# Mutating a minibinder against a GDSL-type esterase/lipase

The target was a GDSL-type esterase/lipase family protein from an unclassified Bradyrhizobium, possibly a single domain of it.

Target sequence: SVKVVNASVNHDSAARGLARLNQSVTDDTDAVILELGGNDMLRGIEPNVTRTALAAILRNLETRQIVALLCGARPHTNFGDEYEKAFAAMFSGLASEYNVLFYPAFD

Starting binder: NNSFLQGMVSGFLEGAPKDIPDPELKKEYLKKTGEFLKAAAALIFALMELAEKEDKDDEELLKKIKEDLKEYKKKLKEMKELLKKINQ

In silico complex, binder last:
């Protein structure tokens, strides 16, 4: 058998996803889908704050040898193109740094 | 198409050796990179399919994911071993 967990919860920030991680992802988990960060963007959270939470999640999963798929987020926001580009770069930078599978958001 | 694959596995592509002087190692690197990208893409799309379904207990999809995970881990290990040889 295989256990796949989506670590996202409705309306959670990346920080709240990190806080719930041990409840969401047990040691028998084979793969995790990370769809966090979209709510951070909608709230105008600084990308480095979101990056810090996601990095902590990725380090946790790496230590436990759990495969992660990081999903980029591209919700429509009112914070402008430079903010949205910075957030997109934050996702791809994490994927590169942690050598994780990455599904980029498309327009 | 390369832009999408780069977005999917950017860490390996960013760290790719710029020059592999041994032609046999270069040939092996290109072959193993192709195999790794194929395995990674299969796993990514299966996981995304699961993420989009309301029925998370789809046993055929979960069986596919189990197989794709095994293949991905195998190709990742082969790629890491090859990169060690190239960097010696």
């Amino acid at each position: 058998s295989v256990k796949v967990v989506n670590a996202s919860v409705n309306h959670d920030s990346a920080a709240r996803g990190l806080a719930r991680l041990n409840q969401s992802v047990t040691d028998d988990t084979d793969a995790v889908i990370l769809e966090l960060g979209g709510n951070d963007m909608l709230r105008g959270i600084e990308p480095n704050v979101t990056r810090t939470a996601l990095a902590a999640i990725l380090r946790n999963l790496e230590t436990r040898q759990i495969v992660a798929l990081l999903c980029g987020a591209r919700p429509h926001t009112n914070f402008g193109d430079e903010y949205e580009k910075a957030f997109a770069a934050m996702f791809s930078g994490l994927a590169s740094e942690y050598n994780v599978l990455f599904y980029p958001a498309f327009d | 198409n390369n832009s999408f694959l780069q977005g999917m596995v950017s860490g390996f592509l960013e760290g790719a050796p710029k020059d592999i002087p041994d032609p046999e190692l270069k040939k092996e690197y290109l072959k193993k990179t192709g195999e790794f990208l194929k395995a990674a893409a299969a796993l990514i799309f299966a996981l995304m399919e699961l993420a989009e379904k309301e029925d998370k207990d789809d046993e055929e999809l979960l069986k596919k994911i189990k197989e794709d995970l095994k293949e991905y881990k195998k190709k990742l290990k082969e790629m890491k071993e090859l990169l060690k040889k190239i960097n010696q």

Every structure and effect described here came from computational prediction, not measurement.

## Mutant 1: L47→E

Binder L47, in helix 2, rested against target V4, I33 and L69. Put simply, L47→E was predicted to make the binder stick far less tightly. No reliable binding arrangement emerged, probably because a charged carboxylate is costly to bury among hydrophobic strand residues.

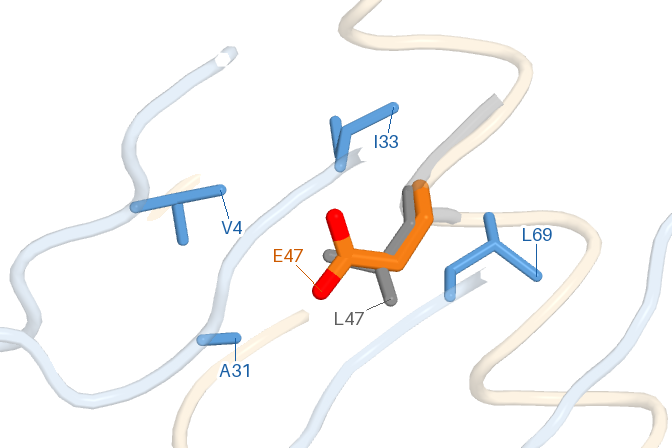
L47→E overlaid on the earlier pose, with the old side chain gray, the new one orange, and target V4, A31, I33 and L69 blue. These views use one predicted model apiece and draw its polar contacts as dashes; a bond that most other predictions lack is treated as absent in the text.

## Mutant 2: F4→G

Binder F4, in helix 1, leaned on target F106. The F4→G variant performed far worse in the predictions than the running best. Glycine only grazed target F102, Y103 and P104, and binder L47 lost its contact with target I33. The ring had likely anchored this end of the helix.

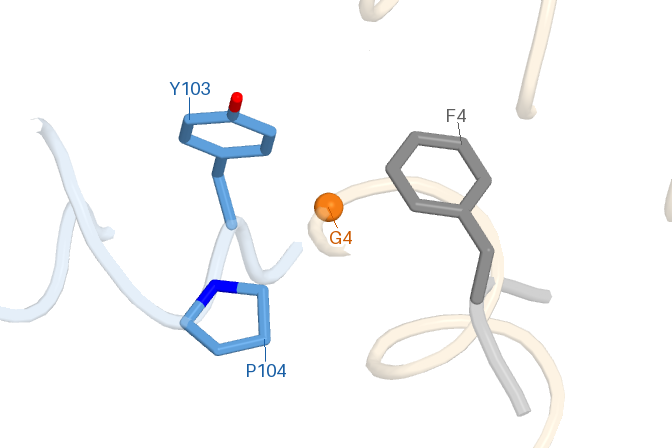
F4→G near target Y103 and P104, with the old binder overlaid on the new pose.

## Mutant 3: L76→R

Binder L76, in helix 3, had no consistent contact with the target. L76→R appeared beneficial to predicted binding and was carried forward in the running best. The arginine just brushed target V67, too little to explain the gain.

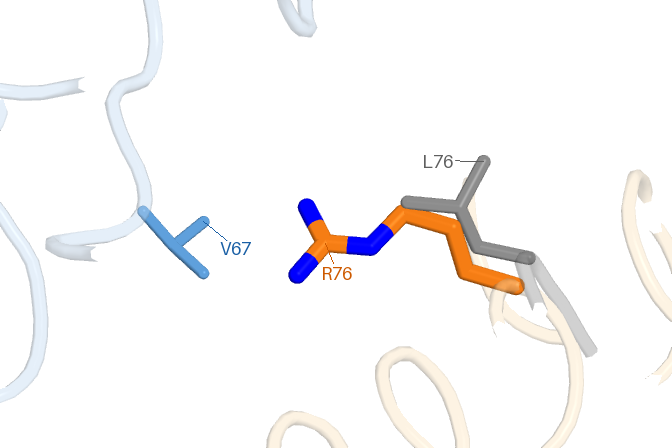
L76→R beside target V67.

## Mutant 4: F12→H

Binder F12, in helix 1, made a backbone hydrogen bond to target N99. What F12→H produced was much weaker predicted binding. The binder could no longer be placed with confidence. Histidine offers the same backbone, so the cause was probably its smaller, more polar ring.

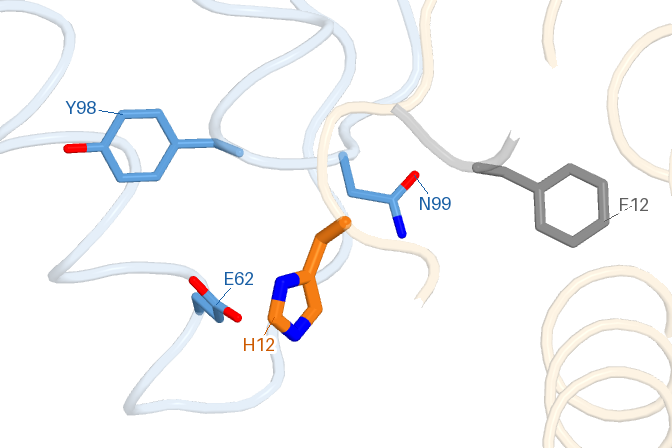
F12→H overlaid on the earlier pose, near target E62, Y98 and N99.

## Mutant 5: M48→I

Binder M48, in helix 2, lay against target L69, C71 and Y103. The forecast for M48→I was a severe impairment, and no dependable pose was found. Both residues are hydrophobic, so shape likely mattered: isoleucine branches near the backbone and lacks methionine's flexible reach.

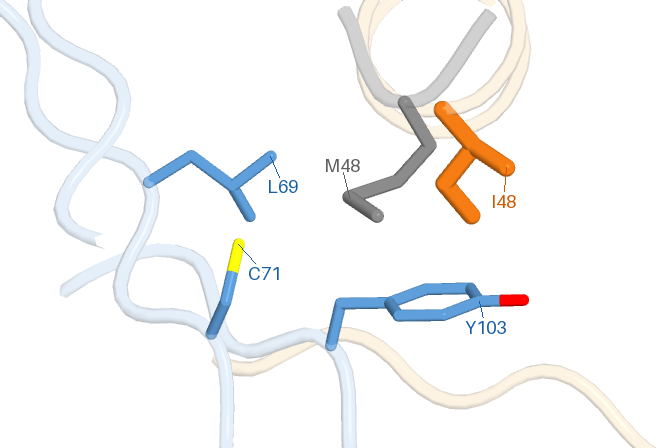
M48→I overlaid on the earlier pose, near target L69, C71 and Y103.

## Mutant 6: A40→V

Binder A40, in helix 2, only skimmed target L101. A40→V was predicted to loosen the binder's hold greatly. Valine pressed against L101, but binder M8 lost its packing and backbone hydrogen bond with target F102. The extra bulk may have propped helix 1 away from that strand.

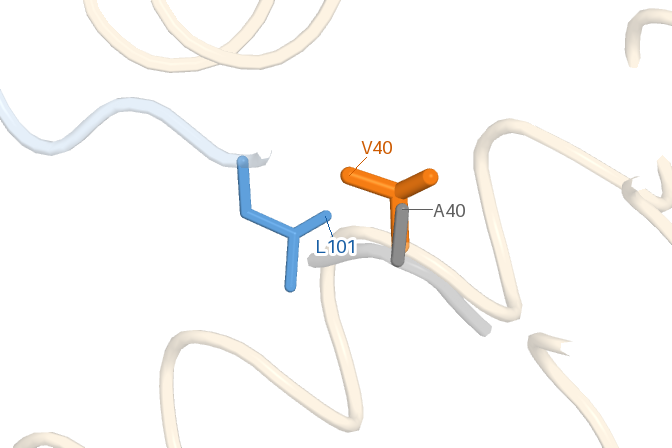
A40→V beside target L101.

## Mutant 7: L50→K

Binder L50, in helix 2, covered target V4. Against the target, the L50→K variant was computed to fare far worse than the running best. Lysine found no steady partner and the pose shifted, breaking the contacts of binder M8 with target F102 and binder F12 with target N99. The leucine's hydrophobic contact had probably helped keep the whole binder aligned.

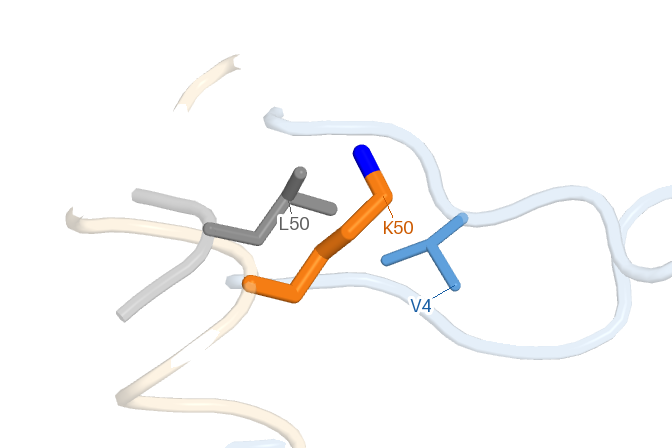
L50→K beside target V4.

## Mutant 8: L47→A

This mutation shortened the binder leucine that met target V4, I33 and L69. L47→A appeared highly detrimental to modelled binding and left no trustworthy pose. With no charge introduced, losing hydrophobic bulk was apparently damaging enough by itself.

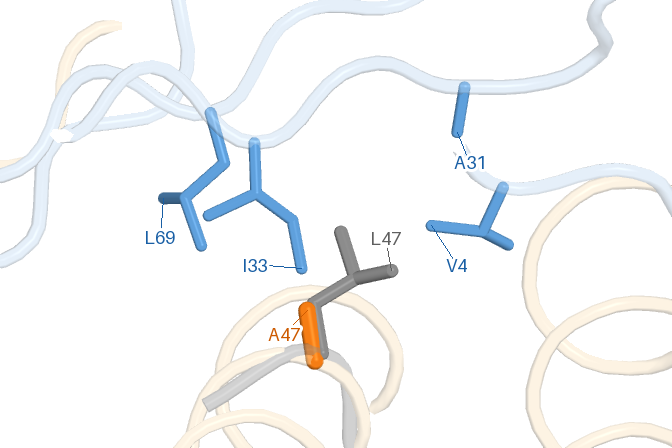
L47→A overlaid on the earlier pose, near target V4, A31, I33 and L69.

## Mutant 9: A40→E

Binder A40, in light contact with target L101, became glutamate. What A40→E produced was weaker predicted binding, though the drop was smaller than with valine. Glutamate also packed against L101, and binder M8 lost the same contacts with target F102. That two such different residues caused the same disruption suggested crowding.

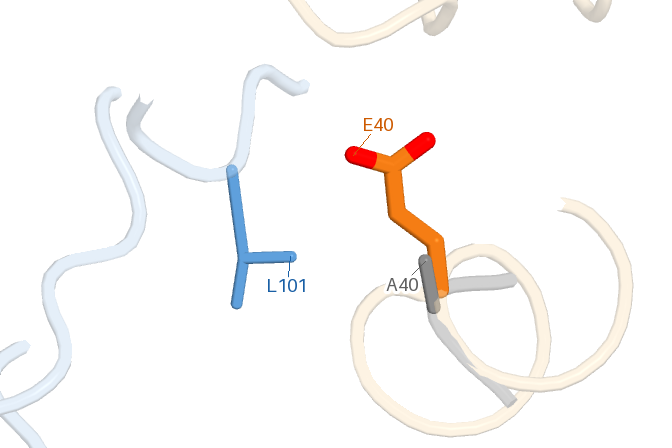
A40→E beside target L101.

## Mutant 10: L43→E

Binder L43, in helix 2, sat against target L101. The computed verdict on L43→E: a probable large impairment. No convincing complex formed, presumably because glutamate put a charge where the target leucine needed a nonpolar neighbor.

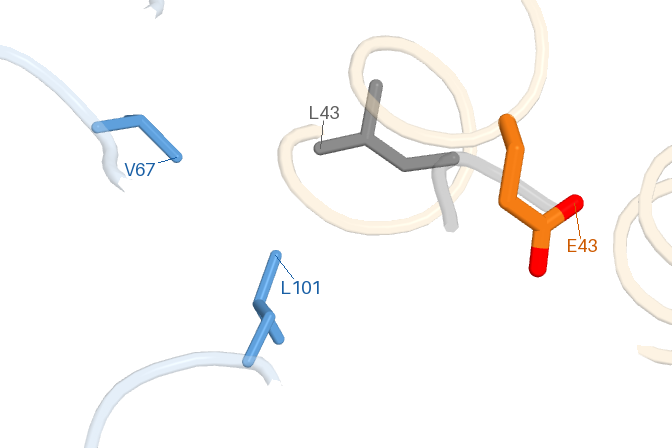
L43→E near target V67 and L101.

## Mutant 11: L47→S

Serine replaced the binder leucine spanning target V4, I33 and L69. In short, L47→S was expected to make the binder stick much less tightly. Its placement was again uncertain. Small and polar, serine likely failed to cover the hydrophobic patch, consistent with the alanine and glutamate results.

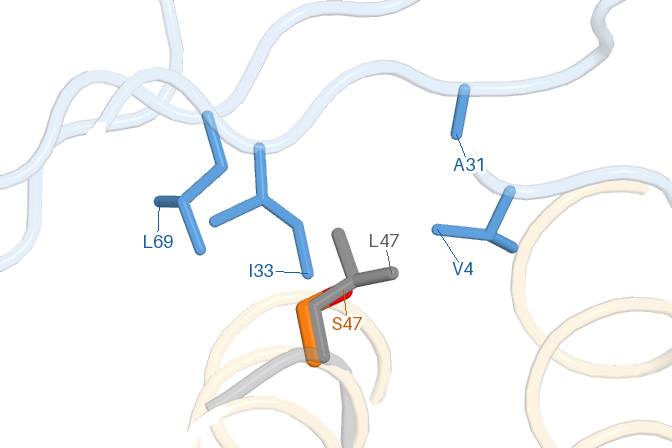
L47→S overlaid on the earlier pose, near target V4, A31, I33 and L69.

## Mutant 12: G7→E

Binder G7, in helix 1, scarcely reached target F102. The G7→E variant outperformed the running best in the predictions, so it was kept alongside L76→R.

Glutamate lay against target F102 and P104. Binder F4 gained contact with target P104, and binder S10 and G11 formed hydrogen bonds to the backbone of target A95. In exchange, binder M8 stopped packing against target F102, and binder F12 and E14 lost their hydrogen bonds to target N99 and S96, respectively. Glutamate's methylene groups probably filled space that glycine left empty, and its greater preference for helices may have steadied helix 1.

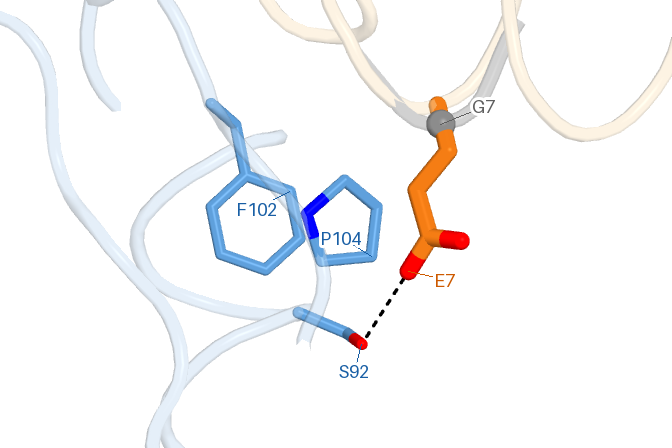
G7→E near target S92, F102 and P104.

## Mutant 13: L69→I

The binder's own L69, in helix 3, touched target D30 and V67. L69→I appeared inconsequential for predicted binding and was not kept. Isoleucine retained only the D30 contact. Binder E7 lost target F102, while binder M8 traded its contacts with target F102 and Y103 for P104. The site seemed to tolerate a different hydrophobic shape.

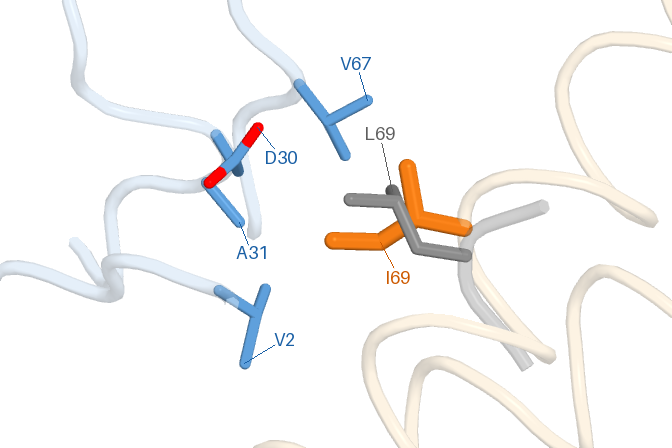
Binder L69→I near target V2, D30, A31 and V67.

## Mutant 14: L47→F

An aromatic ring replaced binder L47 over target V4, I33 and L69. What L47→F produced was essentially unaltered predicted binding, so leucine stayed. Phenylalanine kept those partners and added target A31 and L101, while binder E7 and M8 changed contacts as in the previous mutant. The position apparently needed a sizeable hydrophobic residue but gained nothing overall from one larger than leucine.

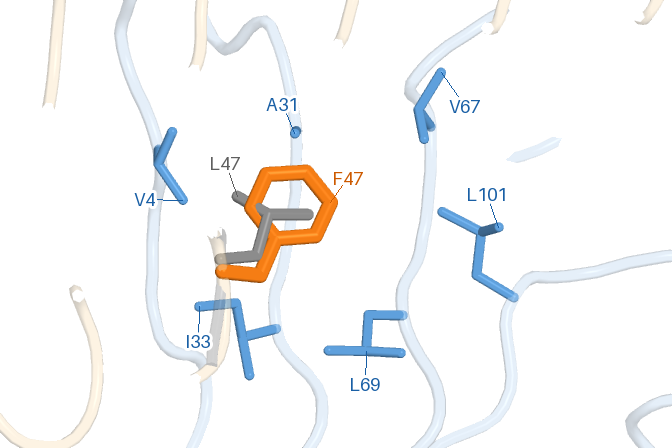
L47→F near target V4, A31, I33, V67, L69 and L101.

## Mutant 15: E7→W

Binder E7 rested on target F102 and P104. The prediction for E7→W was a major impairment, with no well-defined pose. A site that accommodated slender, flexible glutamate may have had no room for a rigid indole.

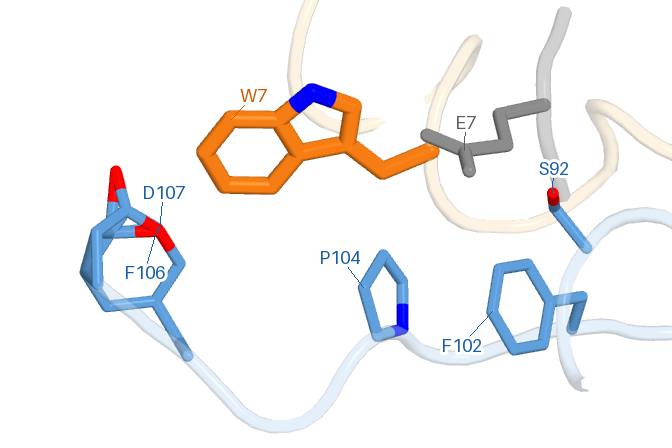
E7→W near target S92, F102, P104, F106 and D107.

## Mutant 16: D19→E

Binder D19 sat in a loop with no lasting target contact. Put simply, D19→E was predicted to make the binder stick more tightly, and it joined the running best.

Glutamate made no steady contact either, but helix 1 changed partners. Binder M8 gained target P104, binder F12 gained target L101, and binder E14 recovered its hydrogen bond to target S96. Binder M8 lost its packing against target Y103 and its backbone bond to target F102, and binder S10 lost its bond to target A95. The loop may have influenced how the helix sat, though the contacts did not show how.

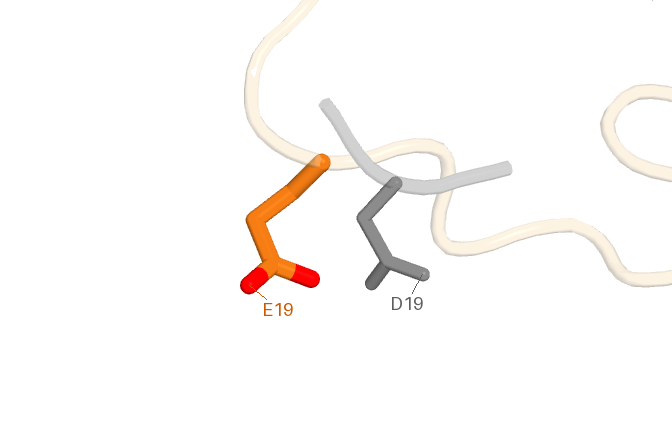
D19→E, with no target residue close enough to draw.

## Mutant 17: L82→A

Binder L82, in helix 3, had no regular partner on the target. The L82→A variant was predicted to perform worse than the running best. Alanine had no partner either, yet binder M8 lost target P104, and binder F12 lost target N99 and V100. The leucine may have supported helix 1 through the binder's own fold.

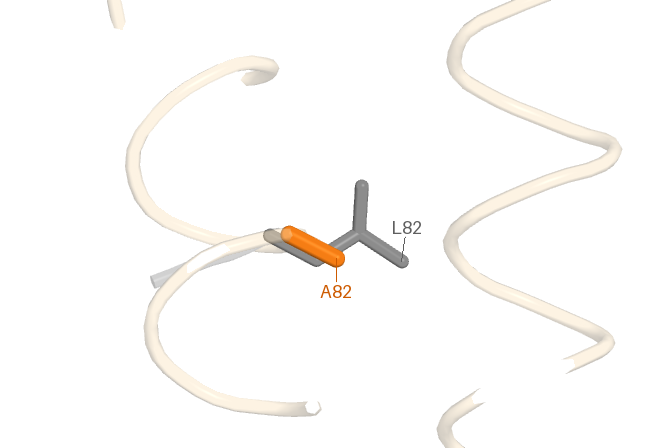
L82→A, with no target residue near enough to be shown.

## The resulting design and the target's preferences

The best design overall was G7→E + D19→E + L76→R, with a confidently modelled interface and far better predicted binding than the start.

Final binder: NNSFLQEMVSGFLEGAPKEIPDPELKKEYLKKTGEFLKAAAALIFALMELAEKEDKDDEELLKKIKEDLKEYKKKRKEMKELLKKINQ

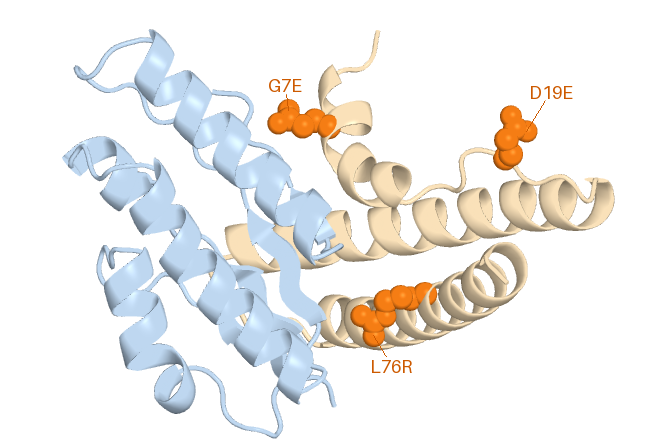
The whole final complex, with the target pale blue, the binder pale orange, and the side chains of G7→E + D19→E + L76→R as orange spheres.

The predictions favored a hydrophobic face on helix 2, laid across the target's strands. That meant leucine at binder position 43 against target L101, leucine or phenylalanine at 47 over target V4, I33 and L69, methionine at 48 reaching target L69, C71 and Y103, and leucine at 50 on target V4. Binder position 40 did best as a small alanine. On helix 3, binder position 69 accepted leucine or isoleucine.

On helix 1, they favored phenylalanine at binder positions 4 and 12, along the target stretch from N99 to F106, and glutamate at 7 against target F102 and P104. Binder E19, R76 and L82 were also preferred despite little or no direct contact.

The predictions argued against charging the binder's hydrophobic face, shrinking F4, L47 or L82, and putting histidine at 12 or isoleucine at 48. They also disfavored tryptophan at 7 and added bulk at 40, where closer local packing came at the cost of contacts elsewhere.